# Nanobody substitutions against a Vibrio helix-turn-helix regulator

The target is a helix-turn-helix transcriptional regulator from Vibrio, or possibly one domain of it.

Target sequence: MDRFLKISAVPNHLAISKPTLYRWIAQGKFISPIVFGGNTSIIKESELKEYMSRVVAGENRQTITADIEMKRTKKLLAATH

Starting nanobody, numbered sequentially along the chain: EVQLVESGGGLVQPGRSLTLSCAASGFTLSNRLMGWYRQAPGKQRELVAAITRFGTNYADSVKGRFTISRDNAKNSIYLQMNSLRPEDTALYYCAAGPAPYYEFSYWGQGTQVTVSS

Backbone model:
């Protein structure tokens, strides 16, 4: 089972400021949060781990972000017979 | 207050084409997660096409036949449906999410598409 991280905790995990995180999201350089319900926004731990590992490997951040977000839609899509 | 209004549904013969439109009011569509869902009688609602800030994705059952597009100037998205089949018969819904969040949270009322001989 995957874990959720509150978006408010993500700046500490990345050692950045909150304004920097939201600037990166707006620029397409970090993955968009998911609304969990009410006022709660989250990131899946597996997605954050993939993002960070690929950044460390030297991949372009917009490419990583696009890959992760596009996979979200692939998982939602289904074929019905 | 956010509204999504679908139009363009109808009765068409198999193999024909139809274009659905979804006009948004109360917010702008740019860079938002948007999608087309459909629900056939007795079936679960399914996402058939999605457009994100990074591109488009399609369900395997419609890939190559359906195209989602966005017109920011008209604050609308479209679904071009080619080579329609009887199994495409469904109520089609437009859906949208609030930026920057990755979620479908706004829904239209739907437009009926019926593919029959």
């Amino acid at each position: 089972m995957d874990r959720f991280l509150k978006i408010s905790a993500v700046p500490n995990h990345l050692a950045i400021s909150k304004p920097t995180l939201y600037r990166w999201i707006a620029q397409g350089k970090f993955i968009s949060p998911i609304v969990f319900g009410g006022n709660t926004s989250i990131i899946k731990e597996s997605e954050l781990k993939e993002y960070m590992s690929r950044v460390v490997a030297g991949e372009n951040r917009q490419t990583i972000t696009a890959d992760i977000e596009m996979k979200r839609t692939k998982k939602l899509l289904a074929a019905t017979h | 207050e956010v509204q999504l209004v679908e139009s363009g549904g109808g009765l068409v013969q198999p193999g024909r084409s139809l274009t659905l439109s979804c006009a948004a009011s109360g917010f702008t569509l740019s860079n938002r997660l948007m999608g087309w869902y459909r629900q056939a009688p007795g079936k679960q609602r399914e996402l058939v096409a999605a457009i994100t800030r990074f591109g488009t994705n399609y369900a395997d059952s419609v890939k190559g036949r359906f195209t989602i597009s966005r017109d920011n100037a008209k604050n609308s998205i479209y679904l071009q449906m080619n080579s329609l089949r009887p199994e495409d018969t469904a109520l089609y819904y437009c859906a949208a999410g609030p930026a920057p969040y990755y979620e479908f949270s706004y829904w239209g009322q739907g437009t009926q598409v019926t593919v029959s001989s």

Nothing here was measured at the bench: the structures and all effects on binding are a model's predictions.

## F54S

F54S, in CDR2, is expected to reduce affinity sharply. The binder's Phe54 lies against Thr65, Ala66, Glu69 and Met70 on a target helix. Serine still reaches Ala66 and Met70 and hydrogen bonds to Glu69, but it gives up Thr65, and the nanobody shifts on the target. A small hydroxyl probably cannot make up for the surface a ring buries. The starting design remains the incumbent.

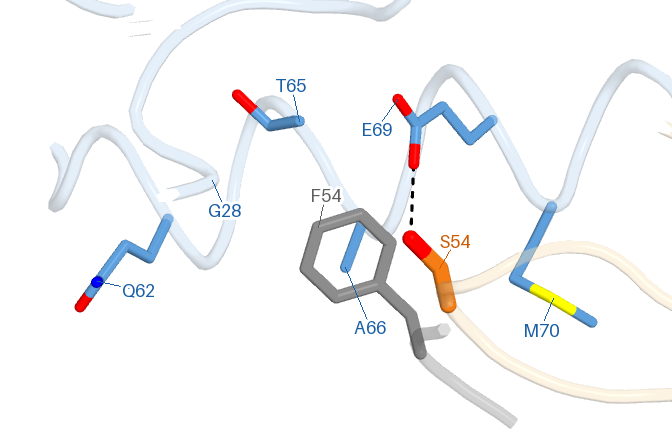
F54S near target Thr65, Ala66, Glu69 and Met70, with the old side chain gray, the new one orange and target residues blue. Only one of the repeated predictions is pictured each time, with dashes for its possible hydrogen bonds; the text goes by what most predictions agree on, which may be fewer bonds.

## R53M + G55L + Y101T

R53M + G55L + Y101T is predicted to be severely damaging and is dropped. In the incumbent, Arg53 forms a salt bridge with target Glu69 and hydrogen bonds to Ser32 and the backbone of Ile25 and Phe30. Methionine cannot reproduce that network. However, the mutant has no reliable placement, and it also replaces Gly55, beside target Met70, and Tyr101, which covers target Pro33, Val35 and Ser41.

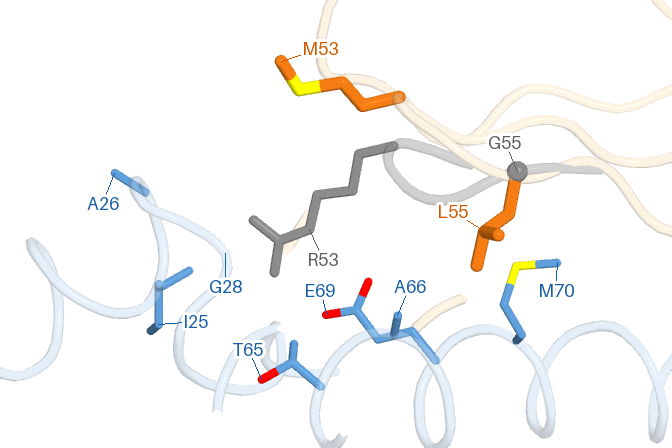
R53M and G55L overlaid on the earlier pose, with target Ile25, Glu69 and Met70.

## F54M

With F54M, the nanobody is much less likely to bind, by the model, so phenylalanine stays. Methionine meets the same target residues, yet CDR3 loosens: binder Pro100 loses its backbone hydrogen bond to target Ser32, while Tyr101 and Tyr102 lose their hold on target Pro33. Hydrophobicity alone seems insufficient at position 54, where a flat, rigid ring may seat the binder better than a flexible chain.

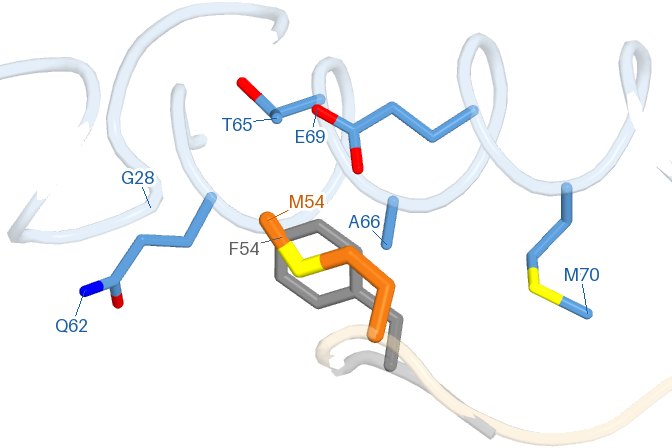
F54M beside target Thr65, Ala66, Glu69 and Met70.

## E103V

E103V, in CDR3, is predicted to be tolerated, with no clear gain, and is not adopted. Glutamate and valine both rest against Val35 on a target strand, which suggests that the carboxylate contributes little to this contact.

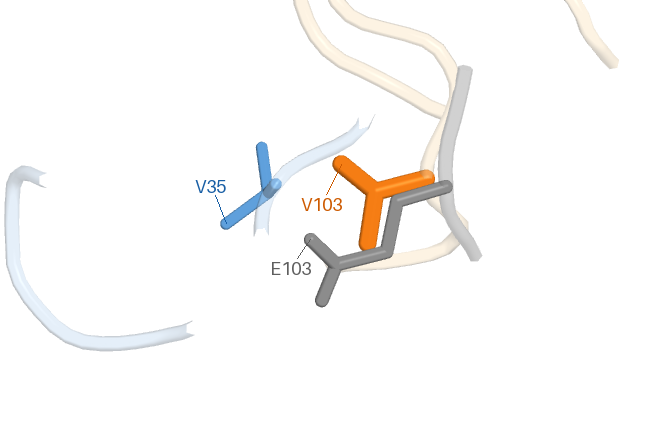
E103V next to target Val35.

## R53Y + T56N + P100L

A large loss of affinity is expected from R53Y + T56N + P100L, and the incumbent stands. The model finds no convincing way to dock this mutant. Binder Thr56 only grazes target Met70, and Pro100 sits against target Ile25. Tyrosine at 53 cannot form the salt bridge to target Glu69, a plausible cause, though the substitutions cannot be separated here.

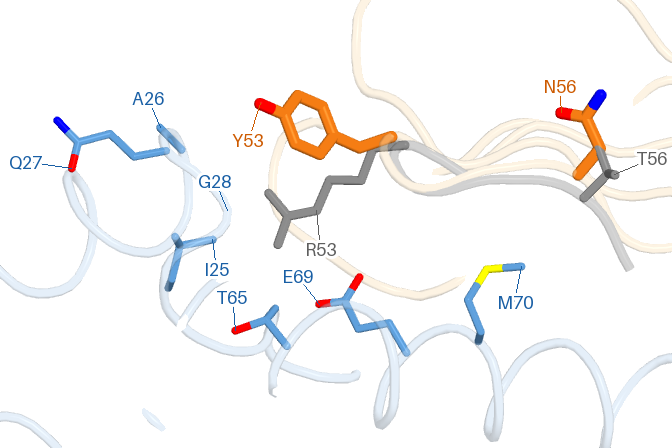
R53Y and T56N with target Ile25, Ala26, Glu69 and Met70.

## R53Y + N57Y + Y102I

The model rates R53Y + N57Y + Y102I as highly damaging, and it is discarded. Its binding geometry is uncertain, but each replaced residue is well connected in the incumbent. Besides the Arg53 network, Asn57 hydrogen bonds to target Thr73 and the Met70 backbone, and Tyr102 links target Pro33 to the helix bearing Glu69, Arg72 and Thr73. Disturbing any of these could contribute.

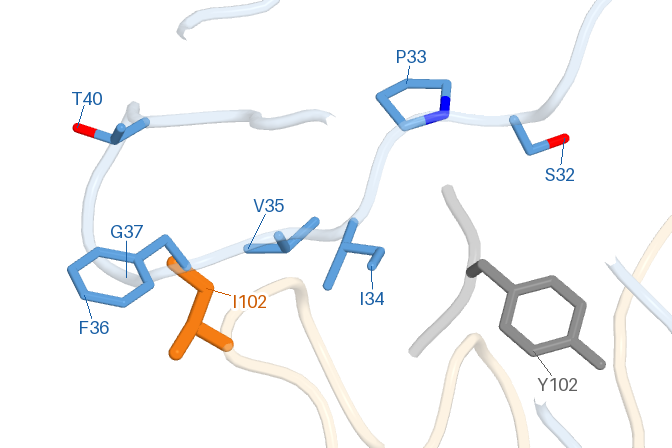
Y102I overlaid on the earlier pose, with target Pro33, Ile34 and Val35.

## A50Q + R53I + T56I

A50Q + R53I + T56I makes binding far less likely, by the model, and is not kept. No dependable complex emerges. Isoleucine removes the charge and side-chain hydrogen bond donors of binder Arg53, and glutamine may crowd the spot where the small Ala50 meets target Thr73.

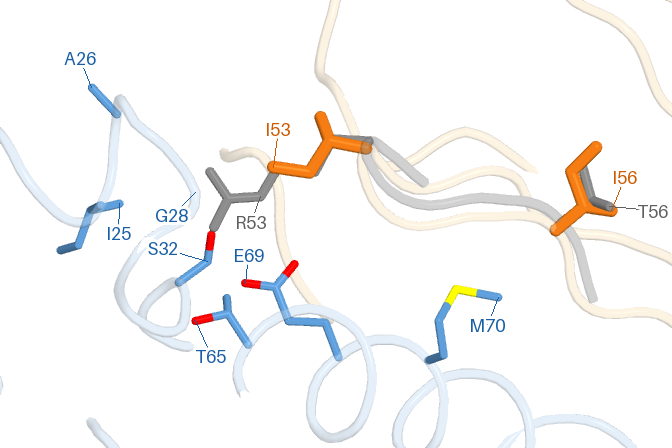
R53I and T56I superposed on the earlier pose, with target Ile25, Ser32, Glu69 and Met70.

## L33T + R53K + P100K

L33T + R53K + P100K is expected to reduce affinity greatly, leaving the incumbent unchanged. Without a trustworthy structure, the reasons are conjecture. Lysine keeps the charge at binder position 53 but lacks the guanidinium that reaches several acceptors at once. The other lysine puts a charge where Pro100 meets the target's hydrophobic Ile25. Binder Leu33 only skims target Thr73.

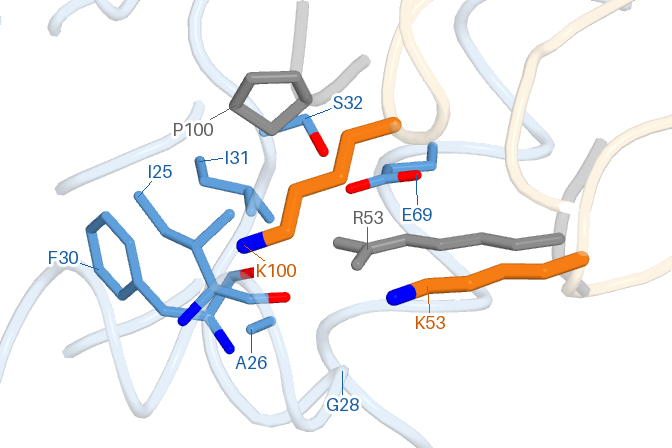
R53K and P100K overlaid on the earlier pose, with target Ile25, Phe30, Ser32 and Glu69.

## Y102T

Y102T leaves predicted affinity essentially unchanged and is not carried forward. Threonine gives up tyrosine's contacts with target Pro33, Glu69 and Thr73, but stays against Arg72 and hydrogen bonds to it. The new bond may offset the losses, and the tyrosine hydroxyl appears dispensable.

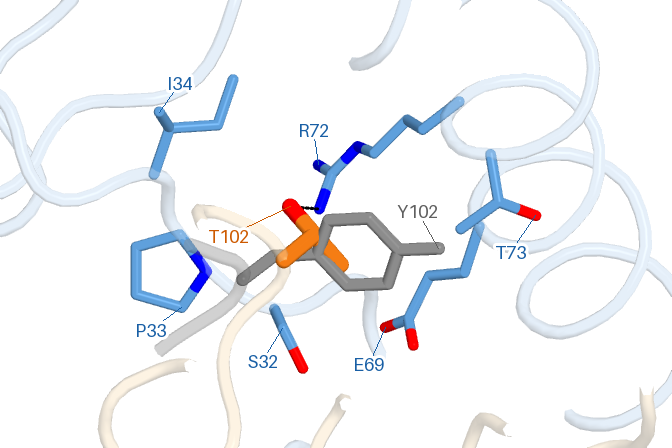
Y102T among target Pro33, Glu69, Arg72 and Thr73.

## F54L + A59F + Y102Q

F54L + A59F + Y102Q is predicted to be very damaging and is set aside. The model cannot settle on a bound arrangement. Losing the ring at binder position 54 is a reasonable suspect, given serine and methionine there. The mutant also adds bulk where Ala59 meets target Leu77 and removes the ring at 102, so the cause stays open.

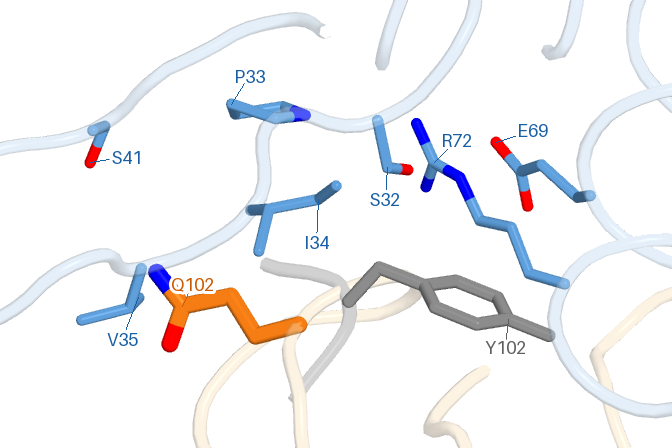
Y102Q superposed on the earlier pose, with target Pro33, Val35, Glu69 and Arg72.

## Y102F

Y102F is expected to enhance affinity, and this mutant becomes the incumbent. Phenylalanine preserves the main-chain hydrogen bond with target Pro33 and the packing against Arg72 and Thr73, while letting go of Glu69, including the hydrogen bond to its backbone. Since only a hydroxyl is removed, that group may cost more to desolvate than its bond repays.

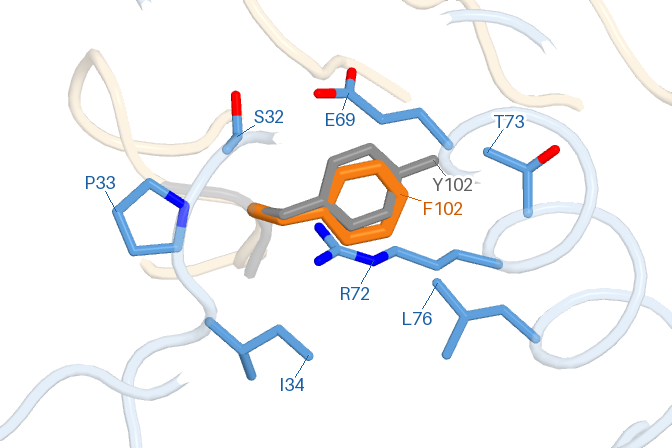
Y102F with target Pro33, Glu69, Arg72, Thr73 and Leu76.

## T52N + P100L + S105Q

T52N + P100L + S105Q is predicted to be advantageous, and all three join Y102F in the incumbent. Leu100 keeps the backbone hydrogen bond to target Ser32 and covers Ile25 and Ala26, where proline had met Tyr22 and Ile25. Asn52 only brushes target Met70, which threonine had leaned on, and position 105 makes no lasting contact either way.

Elsewhere, binder Asn57 settles against target Thr73 and Lys74 but loses its bond to the Met70 backbone, and Phe102 gains target Ile34. Improved packing may explain the result, though no single substitution can take the credit. P100L's presence here also points suspicion at its earlier partners, R53Y and T56N.

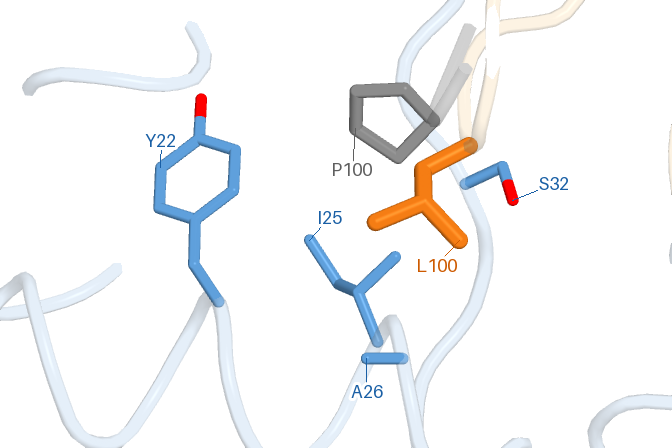
P100L near target Tyr22, Ile25, Ala26 and Ser32.

## A50Y + R53K + F54N

The A50Y + R53K + F54N mutant is far less likely to bind, by the model, and goes no further. It has no credible docking. Arg53 and Phe54 both engage target Glu69 in the incumbent, so replacing them together probably undoes neighboring polar and nonpolar anchors. Tyrosine at 50 may also be too large beside target Thr73.

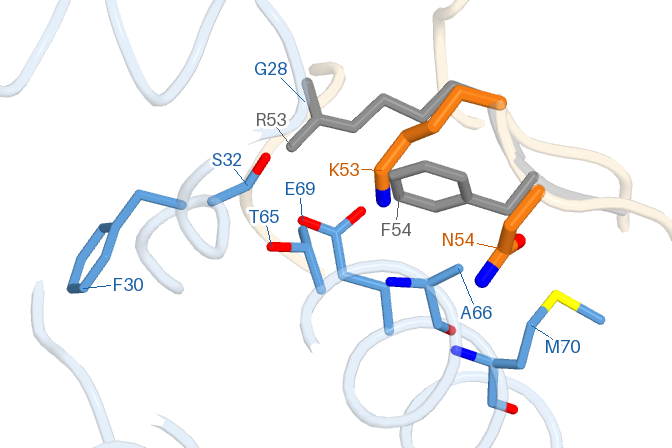
R53K and F54N overlaid on the earlier pose, with target Phe30, Ser32, Glu69 and Met70.

## R53H + L100W + F102D

Predicted affinity falls steeply with R53H + L100W + F102D, so the incumbent holds. The mutant's placement is unresolved, and each substitution is suspect. Histidine is shorter than arginine and mostly neutral, tryptophan may overfill the site at target Ile25 and Ala26, and aspartate puts a charge where binder Phe102 lies against target Ile34, Arg72 and Thr73.

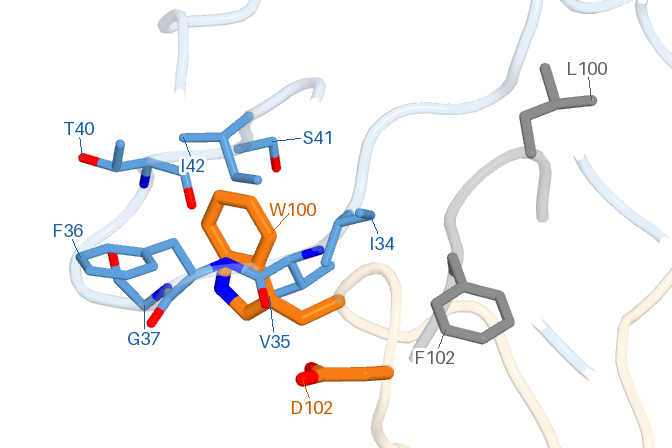
L100W and F102D superposed on the earlier pose, with target Ile34, Val35, Phe36 and Ser41.

## F54W + A59L + Y101K

F54W + A59L + Y101K is more likely to bind, by the model, and takes over as the incumbent. Trp54 retains phenylalanine's contacts with target Thr65, Ala66, Glu69 and Met70, extends to Gly28 and Gln62, and hydrogen bonds to Glu69. An indole offers both a broader face and an NH donor, which seems well matched to this patch.

Leu59 only grazes target Leu77 and His81. Lys101 keeps target Val35 but sheds tyrosine's contacts with Tyr22, Pro33 and Ser41. Binder Arg53 and Leu100 lose their bonds to target Ser32, while Asn57 regains the target's Met70 backbone and Phe102 reaches its Leu76. The contacts make tryptophan a plausible contributor, but it is not tested alone.

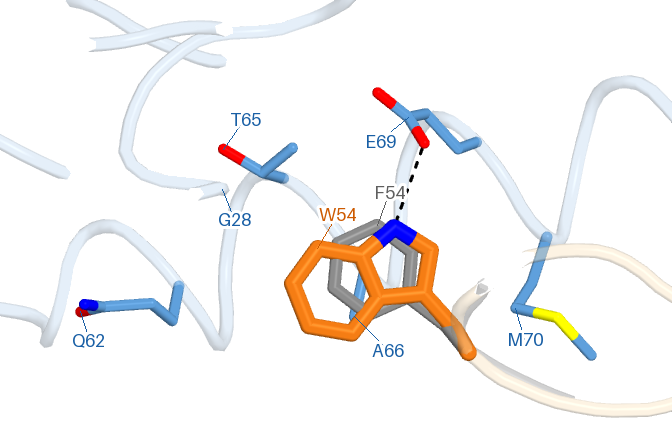
F54W with target Gly28, Gln62, Thr65, Ala66, Glu69 and Met70.

## W54N + N57W + K101T

W54N + N57W + K101T is predicted to be strongly damaging and is rejected. The model offers no firm picture of the complex. Asparagine at 54 presumably covers too little of the target helix, while tryptophan at 57 is unlikely to mimic the compact amide that bonds to target Met70 and Thr73. The effect of threonine at 101, near target Val35, is unknown.

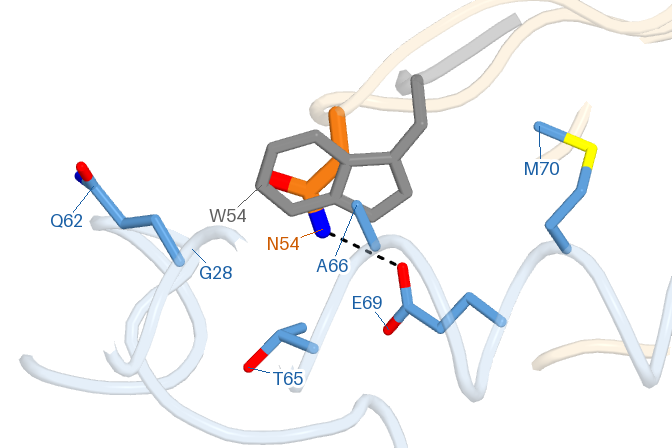
W54N beside target Gln62, Thr65, Ala66, Glu69 and Met70.

## G55Y + N57T + Y58K

The model expects G55Y + N57T + Y58K to reduce affinity substantially, and none of it is retained. Thr57 makes no stable contact, forfeiting asparagine's hydrogen bonds to target Met70 and Thr73 and its packing along Thr73, Lys74 and Leu77. Lys58 loses tyrosine's faint touch on target Leu77.

Tyr55 now rests on target Met70, but Trp54 comes off it. That exchange and a new bond from binder Asn52 to target Thr73 apparently fail to compensate for the losses.

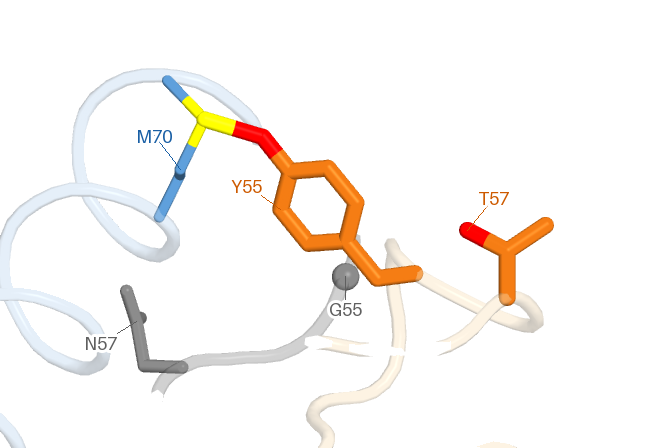
N57T and G55Y near target Met70, with the old binder overlaid on the new pose.

## W54M + G55F + E103M

With W54M + G55F + E103M, binding is much less likely, by the model, and the incumbent stays. Met54 keeps target Thr65, Ala66 and Glu69 but loses Gly28, Gln62, Met70 and the hydrogen bond to Glu69. Phe55 spreads over target Ala66, Glu69, Met70 and Thr73, while binder Asn57 loses target Lys74 and its bond to the Met70 backbone. Met103 meets target Val35 as glutamate does. A ring at 55 seems a poor replacement for one at 54.

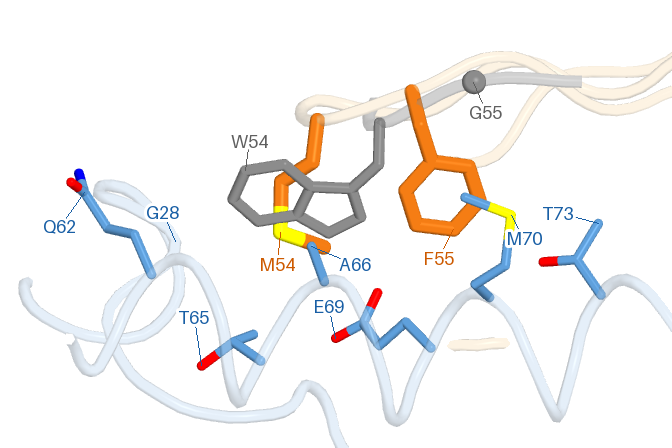
W54M and G55F with target Thr65, Ala66, Glu69, Met70 and Thr73.

## T52N + F54W + A59L + P100L + Y101K + Y102F + S105Q

The best design overall carries these seven substitutions. It is expected to have much higher affinity than the starting nanobody, and its interface is modelled with confidence.

Final sequence: EVQLVESGGGLVQPGRSLTLSCAASGFTLSNRLMGWYRQAPGKQRELVAAINRWGTNYLDSVKGRFTISRDNAKNSIYLQMNSLRPEDTALYYCAAGPALKFEFQYWGQGTQVTVSS

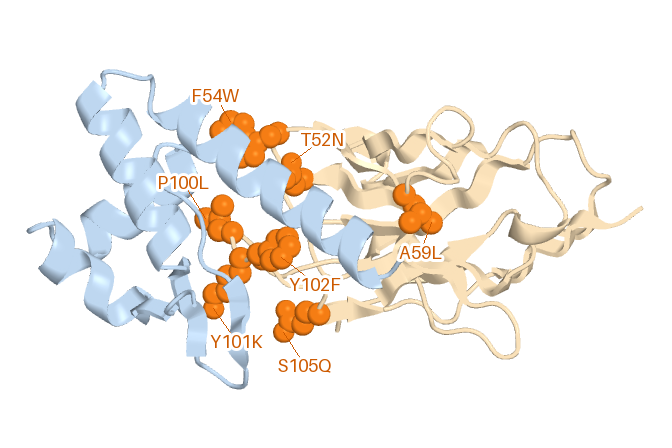
The whole final complex, with the target pale blue, the binder pale orange and side chains that differ from the start as orange spheres.

The predictions favor a binder whose CDR2 grips the target's helical surface from Gln62 to Leu77. Position 54 prefers a large aromatic, with tryptophan reaching furthest and bonding to target Glu69. Arginine at 53 ties that same glutamate to the target's Ile25 backbone, and asparagine at 57 bonds to target Met70 and Thr73. Every mutant replacing Arg53 or Asn57 is predicted to be very damaging, although neither is changed alone. Binder Ala50, Leu47 and Phe104 add packing around target Thr73, Leu76 and Leu77.

In CDR3, the model favors phenylalanine at 102, its backbone paired with target Pro33 and Val35 and its ring among Ile34, Arg72, Thr73 and Leu76. Leucine at 100 suits target Ile25 and Ala26. Positions 101 and 103, both against target Val35, look more permissive.

The predictions argue against small or flexible side chains at 54 and, less directly, against replacing Arg53 or Asn57 or adding bulk at 50 or 55. They tend to reward a close fit around these anchors, and an extra hydrogen bond or contact does not rescue a mutant that gives one of them up.